Target, the immunity protein Imm1 from Gemmataceae (possibly one domain of it): MWKVTSVSLSRYEAKVDPRGIAGYRRVDESMETPTWTAVKQYIERLDGQRCTEMSLDGPNEYHMTIGGGPDRFFVSVIGNDLGPYDLLGPDPSDEPEKMILGGIETDLPRRFHATREQTLQAAEYFFYHGQIDPNLNWQLG

Starting design, a minibinder of 71 residues: MKRYRNFAAIWLNGKYEKVAIIFEAPDDADPNEIDAAHIAAARAELDRIKRELGMPDLKAQPLKLPPQRLQ

Predicted structure:
């Protein structure tokens, strides 16, 4: 029986020590046995700045990563016997384009910059079925 | 100790490749300690890859995604 057992969202808070040196620390928010509405709300919080990545977890080490935002996302799915599969966006180019992941700028080929619509579609399918959406395009690797 | 999967990325011969990084962190590690363990493991593996290929200038970096807790 498939279900998403937890969702986690990572945000980065400024941290200043007594010397005035600034940095960022990761703070995770999570929810066990989320509804789709709760997952969608987490996706809506991804702003490509301070909230840059989240994950959905299910049985058999099935795991979807969603990073970036607010309008372009990196989406990857892996499981015991699946993947990793990366969601292909509308631009087929290998040209690197920056996306903030883990609070830092990351070079990522444009072909892995998925739209918000593609991301929501992929996440909803994964939430209900535990698979990659066959109506979207994925790259193994 | 808990086991995790995260990634690193390389640009090899003009192609982007992800490298899986399996690492451990203490049971009571907070998220930042888990990230530090990932970064250390990723740097070690990337250094090994650069040496094995003879490519000290290979474009490579840890890829900071949500770490996946493994069994």
């Amino acid at each position: 029986m498939w279900k998403v057992t937890s969702v986690s969202l990572s945000r980065y808070e400024a941290k200043v020590d007594p010397r005035g040196i600034a940095g960022y620390r990761r703070v995770d928010e999570s929810m066990e046995t989320p509804t789709w509405t709760a997952v969608k709300q987490y996706i809506e919080r991804l702003d490509g700045q301070r909230c840059t990545e989240m994950s959905l977890d299910g049985p058999n080490e099935y795991h979807m990563t969603i990073g970036g935002g607010p309008d372009r996302f990196f989406v990857s799915v892996i499981g015991n016997d699946l993947g990793p599969y990366d969601l292909l966006g509308p631009d087929p180019s290998d040209e690197p384009e920056k996306m903030i992941l883990g609070g830092i700028e990351t070079d990522l080929p444009r072909r892995f910059h998925a739209t918000r619509e593609q991301t929501l579609q992929a996440a909803e399918y994964f939430f209900y079925h535990g698979q990659i959406d066959p109506n979207l395009n994925w790259q193994l690797g | 100790m808990k086991r995790y999967r995260n990634f690193a990325a390389i640009w090899l011969n003009g192609k982007y490749e992800k490298v899986a990084i399996i690492f451990e962190a203490p049971d009571d590690a907070d998220p930042n300690e888990i990230d530090a363990a990932h970064i250390a493991a990723a740097r070690a593996e990337l250094d090994r890859i650069k040496r094995e290929l003879g490519m000290p200038d290979l474009k490579a970096q840890p890829l900071k995604l949500p770490p996946q807790r493994l069994q």

The site lies mostly on the target's strands. It offers positive Arg25 and Arg26, negative Glu61, Asp86 and Asp107, and nonpolar Phe74, Ile78, Ile104, Pro109 and Phe112.

All structures and binding outcomes here are predictions, with no measurements behind them. Each mutant is built on and compared with the running best, initially the starting design.

## Mutant 1

What follows from changing asparagine 32 to glutamate in the binder's first helix?

Prediction: Computed binding goes down sharply. Asn32 rests against target Arg25 and Arg26 and hydrogen-bonds to the Arg26 backbone. Glu32 only grazes them despite its complementary charge, perhaps because its side chain cannot donate that bond.

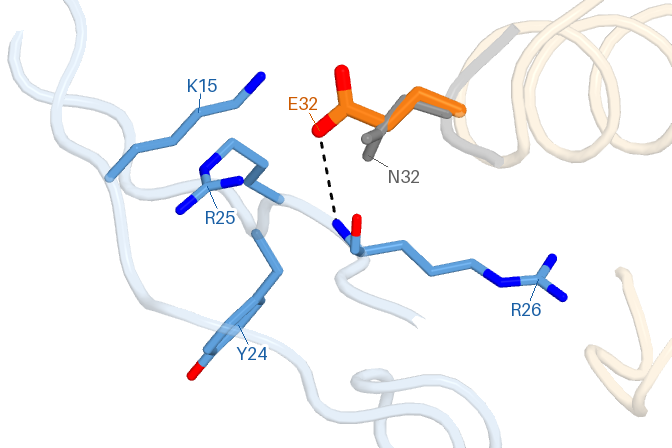
Asparagine 32 (gray) to glutamate (orange), with target Lys15, Tyr24, Arg25 and Arg26 (blue). Each close-up shows one of several predicted models, with close polar atoms joined by dashes; some don't hold up in repeat predictions, and the text doesn't count them.

## Mutant 2

What if tyrosine 16 to glutamine, in the second strand, accompanies lysine 59 to alanine, in a loop?

Prediction: The pair sends computed binding far down. Tyr16 normally lies against target Leu108, Pro109 and Phe112, and Lys59 forms a salt bridge with target Asp107. The mutant cannot be placed reliably, and losing either the ring or the charge could be responsible.

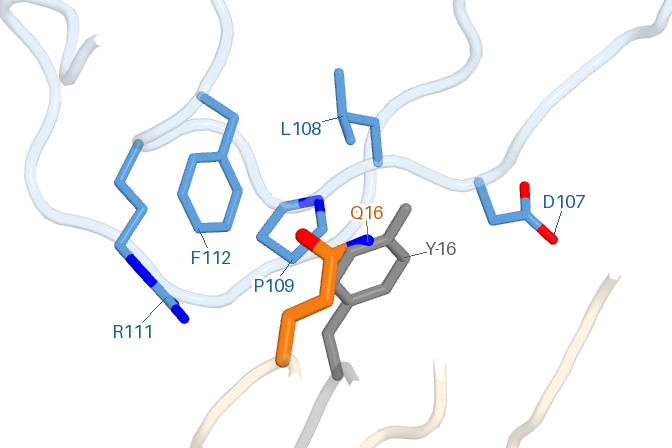
Tyrosine 16 to glutamine, with target Leu108, Pro109 and Phe112.

## Mutant 3

How does lysine 59 to arginine fare alongside leucine 63 to tyrosine, in the third strand?

Prediction: Computed binding falls steeply. Beforehand, Lys59 pairs with target Asp107, while Leu63 just brushes target Leu101 and Thr106. Arginine keeps the charge and tyrosine adds bulk, but no dependable arrangement emerges to show what either does.

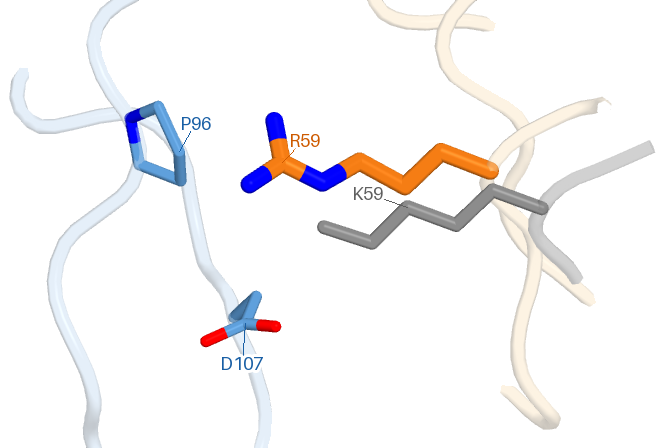
Lysine 59 to arginine, with target Pro96 and Asp107.

## Mutant 4

What does the loop change lysine 64 to serine do?

Prediction: Computed binding goes down. The bond between this residue's backbone and that of target Gly102 survives. A second hydrogen bond to Gly102 disappears, as does packing against it and target Ile104, probably because serine is too short.

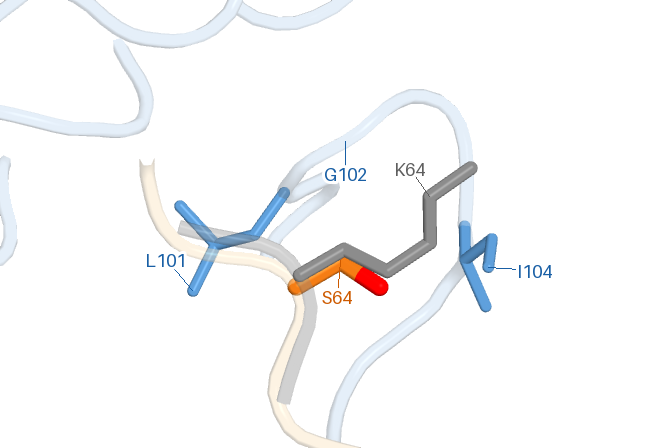
Lysine 64 to serine, with target Leu101, Gly102 and Ile104.

## Mutant 5

What comes of tryptophan 11 to methionine, in the first strand?

Prediction: There is a large drop in computed binding. Trp11 covers target Pro96 and Pro109, whereas Met11 finds no lasting partner, suggesting that this surface suits a broad ring. Binder Lys18 also moves a hydrogen bond from target Gly141 to Ser76.

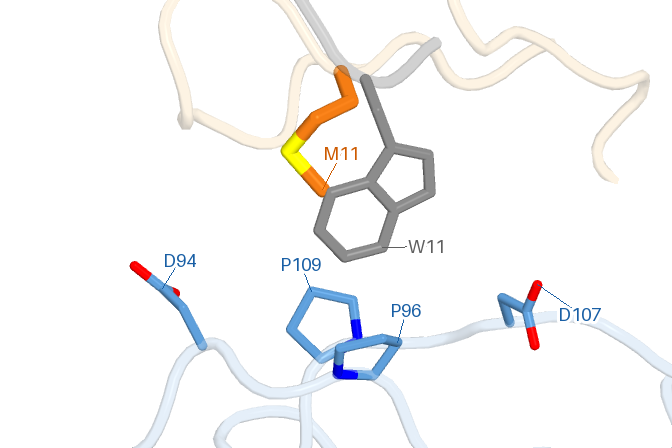
Tryptophan 11 to methionine, with target Pro96, Asp107 and Pro109.

## Mutant 6

What about lysine 59 to arginine alone?

Prediction: Computed binding goes up, making this the running best. The salt bridge to target Asp107 persists, and arginine's flat, charged tip may pair better with the carboxylate. By comparison, Tyr63 looks like the liability in mutant 3.

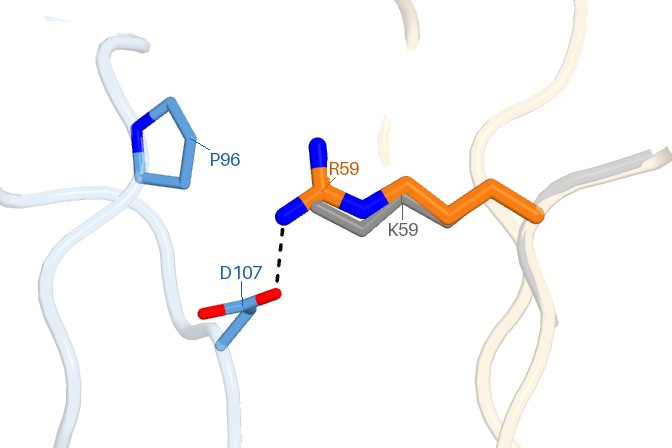
Lysine 59 to arginine, beside target Pro96 and Asp107.

## Mutant 7

With Arg59 carried forward, what does asparagine 32 to valine do?

Prediction: It takes computed binding far down. Val32 only skims target Arg26, giving up the bond to its backbone and the packing against target Arg25. Like glutamate, valine has no side-chain donor, which may explain both results.

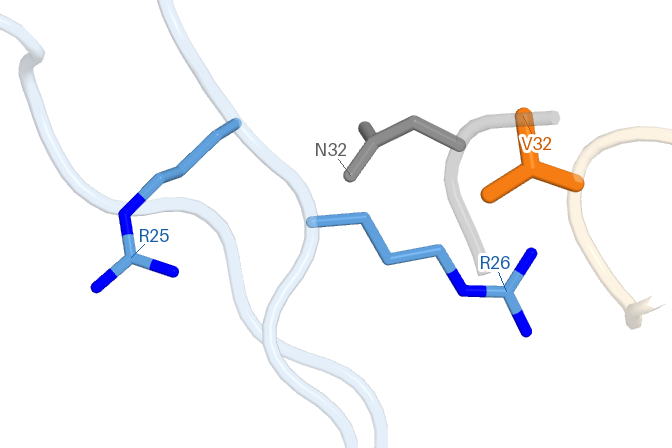
Asparagine 32 to valine, with target Arg25 and Arg26.

## Mutant 8

How does glutamine 68 to asparagine, in the binder's tail loop, turn out?

Prediction: Computed binding drops sharply. Gln68 hydrogen-bonds to the backbone of target Glu61 and leans on target His63. Asn68, one carbon shorter, hardly reaches Glu61, so length seems to matter in this setting.

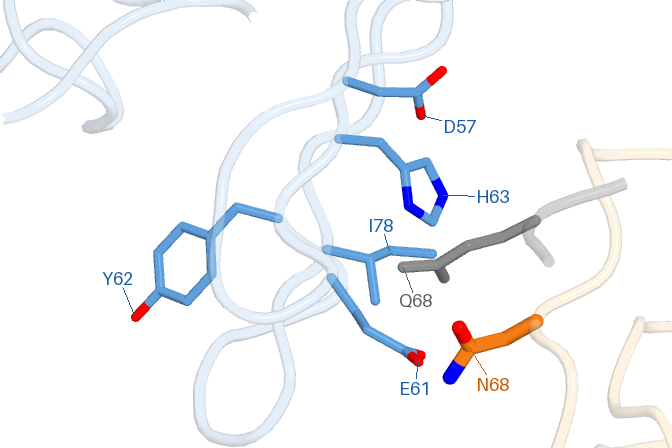
Glutamine 68 to asparagine, with target Glu61 and His63.

## Mutant 9

What if proline 62 to leucine, in the third strand, joins leucine 65 to alanine, in the tail?

Prediction: Computed binding goes down heavily. Leu62 grazes target Ile104, where proline has no regular contact. Ala65 keeps target Thr65 but loses target Phe74, which binder Leu63 now meets. Binder Lys64 also loses its backbone pairing with target Gly102, among other losses. Neither change is isolated.

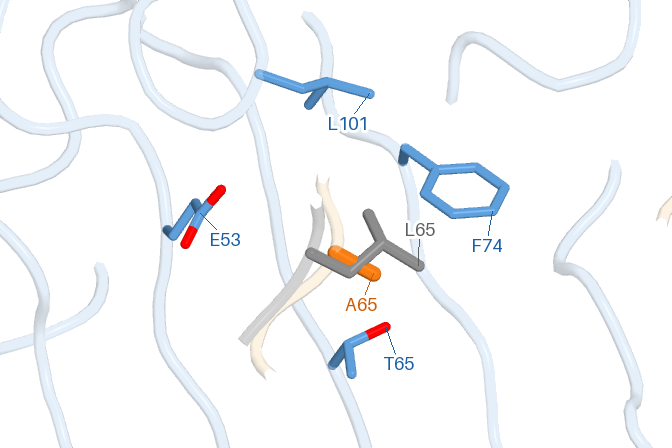
Leucine 65 to alanine, with target Thr65, Phe74 and Leu101.

## Mutant 10

What is the effect of leucine 70 to tyrosine, near the binder's end?

Prediction: A steep fall in computed binding follows. Leu70 lightly touches target Glu61, but Tyr70 settles on nothing. Binder Gln71 loses its backbone bond to Glu61 and binder Pro66 leaves target Met54, so the larger ring may unsettle the tail.

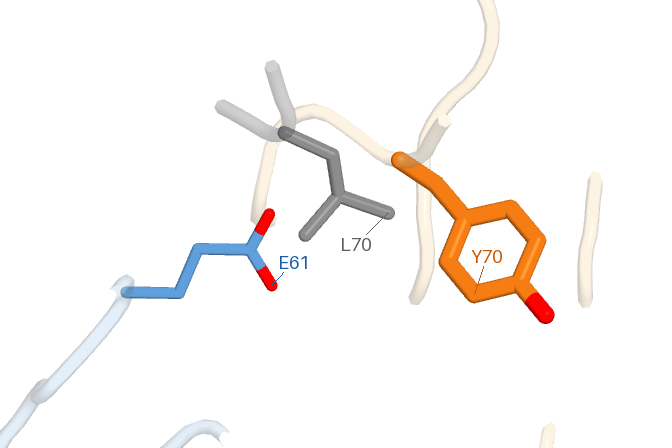
Leucine 70 to tyrosine, with target Glu61.

## Mutant 11

How does leucine 65 to threonine fare?

Prediction: Computed binding goes far down. The smaller, polar residue keeps target Phe74 but loses target Thr65. Binder Lys64 gives up both bonds to target Gly102 and pairs with target Glu53, close to the like charge of target Arg26. Leucine may hold this loop in position.

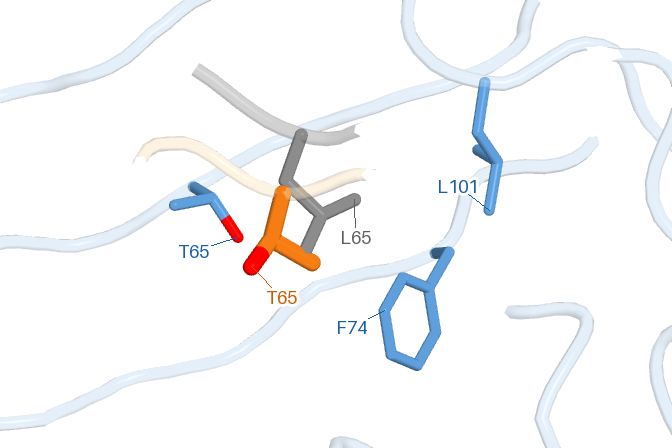
Leucine 65 to threonine, with target Thr65, Phe74 and Leu101.

## Mutant 12

What if proline 62 to isoleucine accompanies glutamine 68 to asparagine?

Prediction: Together they bring computed binding up, and this becomes the running best. Ile62 brushes target Ile104, while Asn68 keeps target His63 without the bond to target Glu61. Binder Gln61 gains packing against target Asp107, binder Leu70 meets Glu61, and the backbone of binder Pro66 bonds to His63. Since Asn68 alone is harmful, Ile62 probably drives the gain, perhaps because isoleucine suits a strand better than proline.

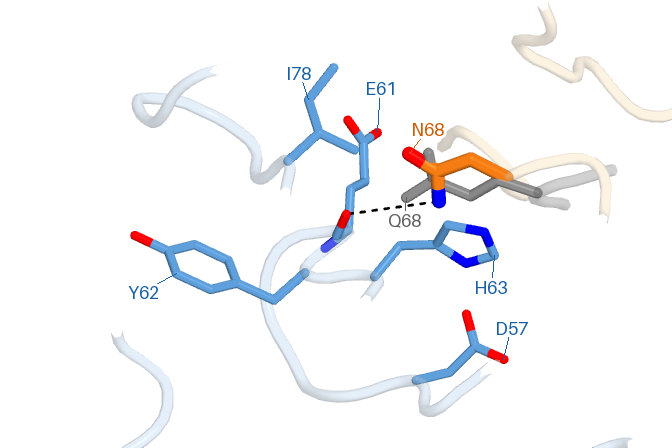
Glutamine 68 to asparagine, beside target Glu61 and His63.

## Mutant 13

With Arg59, Ile62 and Asn68 in place, what follows from aspartate 35 to glutamate, in the first helix, plus leucine 65 to methionine?

Prediction: Computed binding falls a long way. Glu35 trades a salt bridge with target Arg26 for a hydrogen bond to target Tyr12. Met65 still meets target Thr65 and Phe74, but binder Lys64 loses a bond to target Gly102. Either change could be at fault.

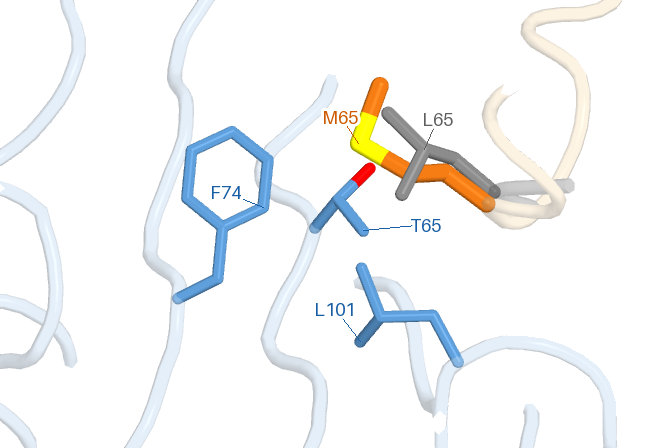
Leucine 65 to methionine, with target Thr65, Phe74 and Leu101.

## Mutant 14

What about lysine 18 to arginine, in the second strand, with leucine 65 to lysine?

Prediction: This combination drives computed binding sharply down. Arg18 retains the salt bridge to target Asp86 and adds contact with target Pro84. Lys65 keeps leucine's partners, but binder Lys64 again loses a bond to target Gly102. A charge against target Phe74 may be costly, though the changes are not tested separately.

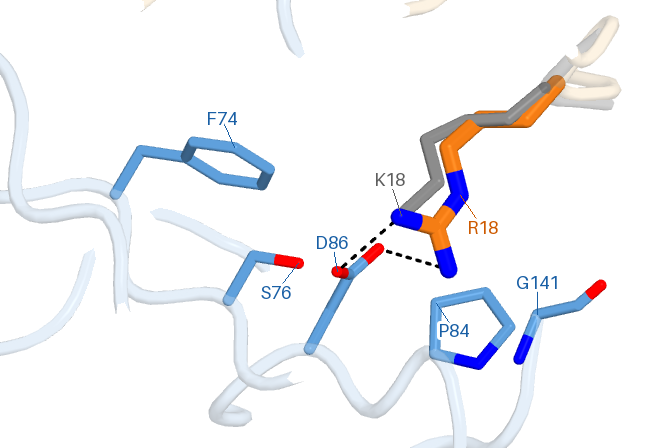
Lysine 18 to arginine, with target Pro84 and Asp86.

## Mutant 15

What does proline 31 to glutamate do in the first helix?

Prediction: Computed binding goes down greatly. Pro31 sits against target Arg26 and Asp28, its backbone bonded to Arg26. The mutant has no trustworthy placement, so lost rigidity and repulsion from Asp28 are only possible explanations.

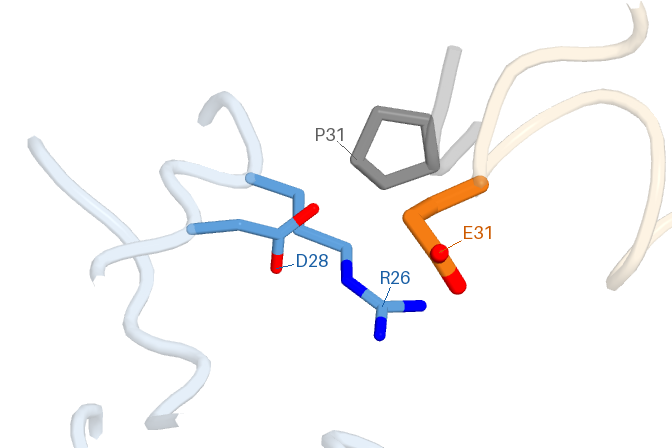
Proline 31 to glutamate, with target Arg26 and Asp28.

## Mutant 16

What happens on returning asparagine 68 to glutamine?

Prediction: Computed binding holds about level, and the running best keeps Asn68. Gln68 regains the bond to target Glu61, while binder Pro66 loses its bond to target His63, possibly an even trade. This supports Ile62 as the source of mutant 12's gain.

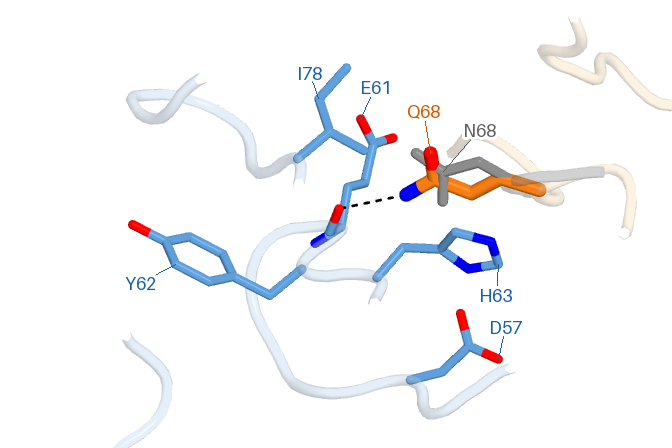
Asparagine 68 to glutamine, with target Glu61 and His63.

## Mutant 17

How does tyrosine 16 to leucine fare with aspartate 30 to glutamate, in a loop?

Prediction: The loss in computed binding is large. In the running best, Tyr16 lies against target Pro109 and Phe112, while Asp30 has no consistent partner. The missing ring is the likelier cause, but the changes come together and the new contacts are uncertain.

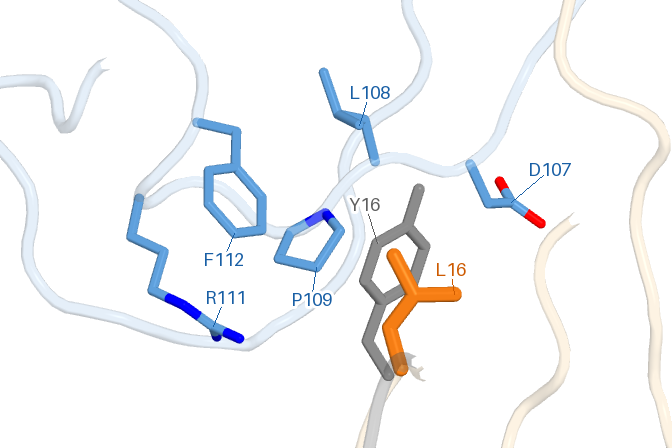
Tyrosine 16 to leucine, overlaid on the earlier design's pose, with target Pro109 and Phe112.

## Mutant 18

What comes of arginine 5 to isoleucine and glutamine 61 to leucine, in the first and third strands?

Prediction: Computed binding goes down steeply. Arg5 normally rests on target Ile78, and Gln61 hydrogen-bonds to the backbone of target Asp107. Leucine's side chain cannot make that bond, but with two changes and no convincing complex, the cause stays open.

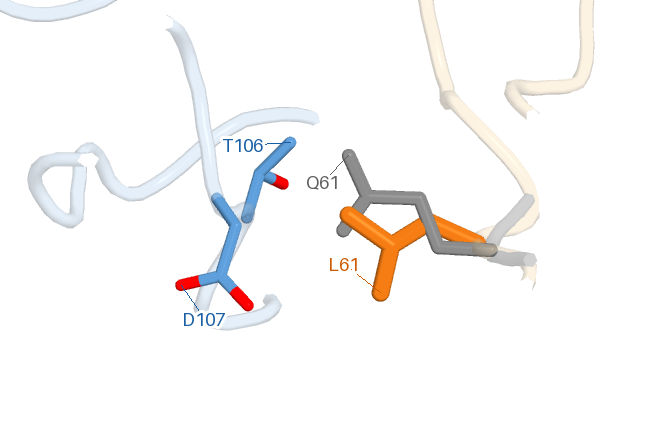
Glutamine 61 to leucine, overlaid on the earlier design's pose, with target Thr106 and Asp107.

## The resulting design

The overall best is mutant 12: MKRYRNFAAIWLNGKYEKVAIIFEAPDDADPNEIDAAHIAAARAELDRIKRELGMPDLRAQILKLPPNRLQ

It carries lysine 59 to arginine, proline 62 to isoleucine and glutamine 68 to asparagine. Its computed binding is far above the starting design's, and its interface is predicted with confidence.

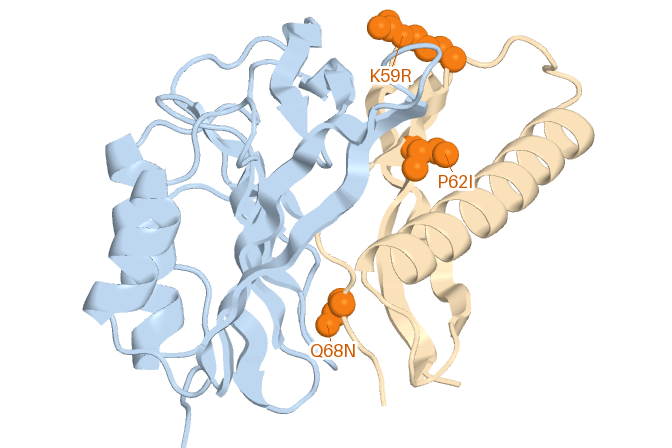
The whole complex, with the target pale blue, the binder pale orange and the changed side chains as orange spheres.

## What this target wants

Around target Arg26, the predictions favor a binder with rigid Pro31, a hydrogen-bond donor at Asn32 and probably the short acid Asp35. Along target Asp107 to Phe112, they favor binder Arg59 for its salt bridge and Trp11 for its broad ring. Aromatic Tyr16 and polar Gln61 also appear useful there, as do binder Arg5 against target Ile78 and binder Lys18 against target Asp86, though these four are changed only in pairs.

In the binder's third strand and tail, the predictions favor Ile62 over proline, long Lys64 beside target Gly102, and nonpolar Leu65 against target Thr65 and Phe74. Binder Pro66 packs broadly but is untested. Either amide serves at position 68 once Ile62 is present.

The predictions argue against tyrosine at binder position 70 and probably at 63, and against replacing Leu65: every mutant that does so fares far worse and disturbs the neighboring bonding to target Gly102.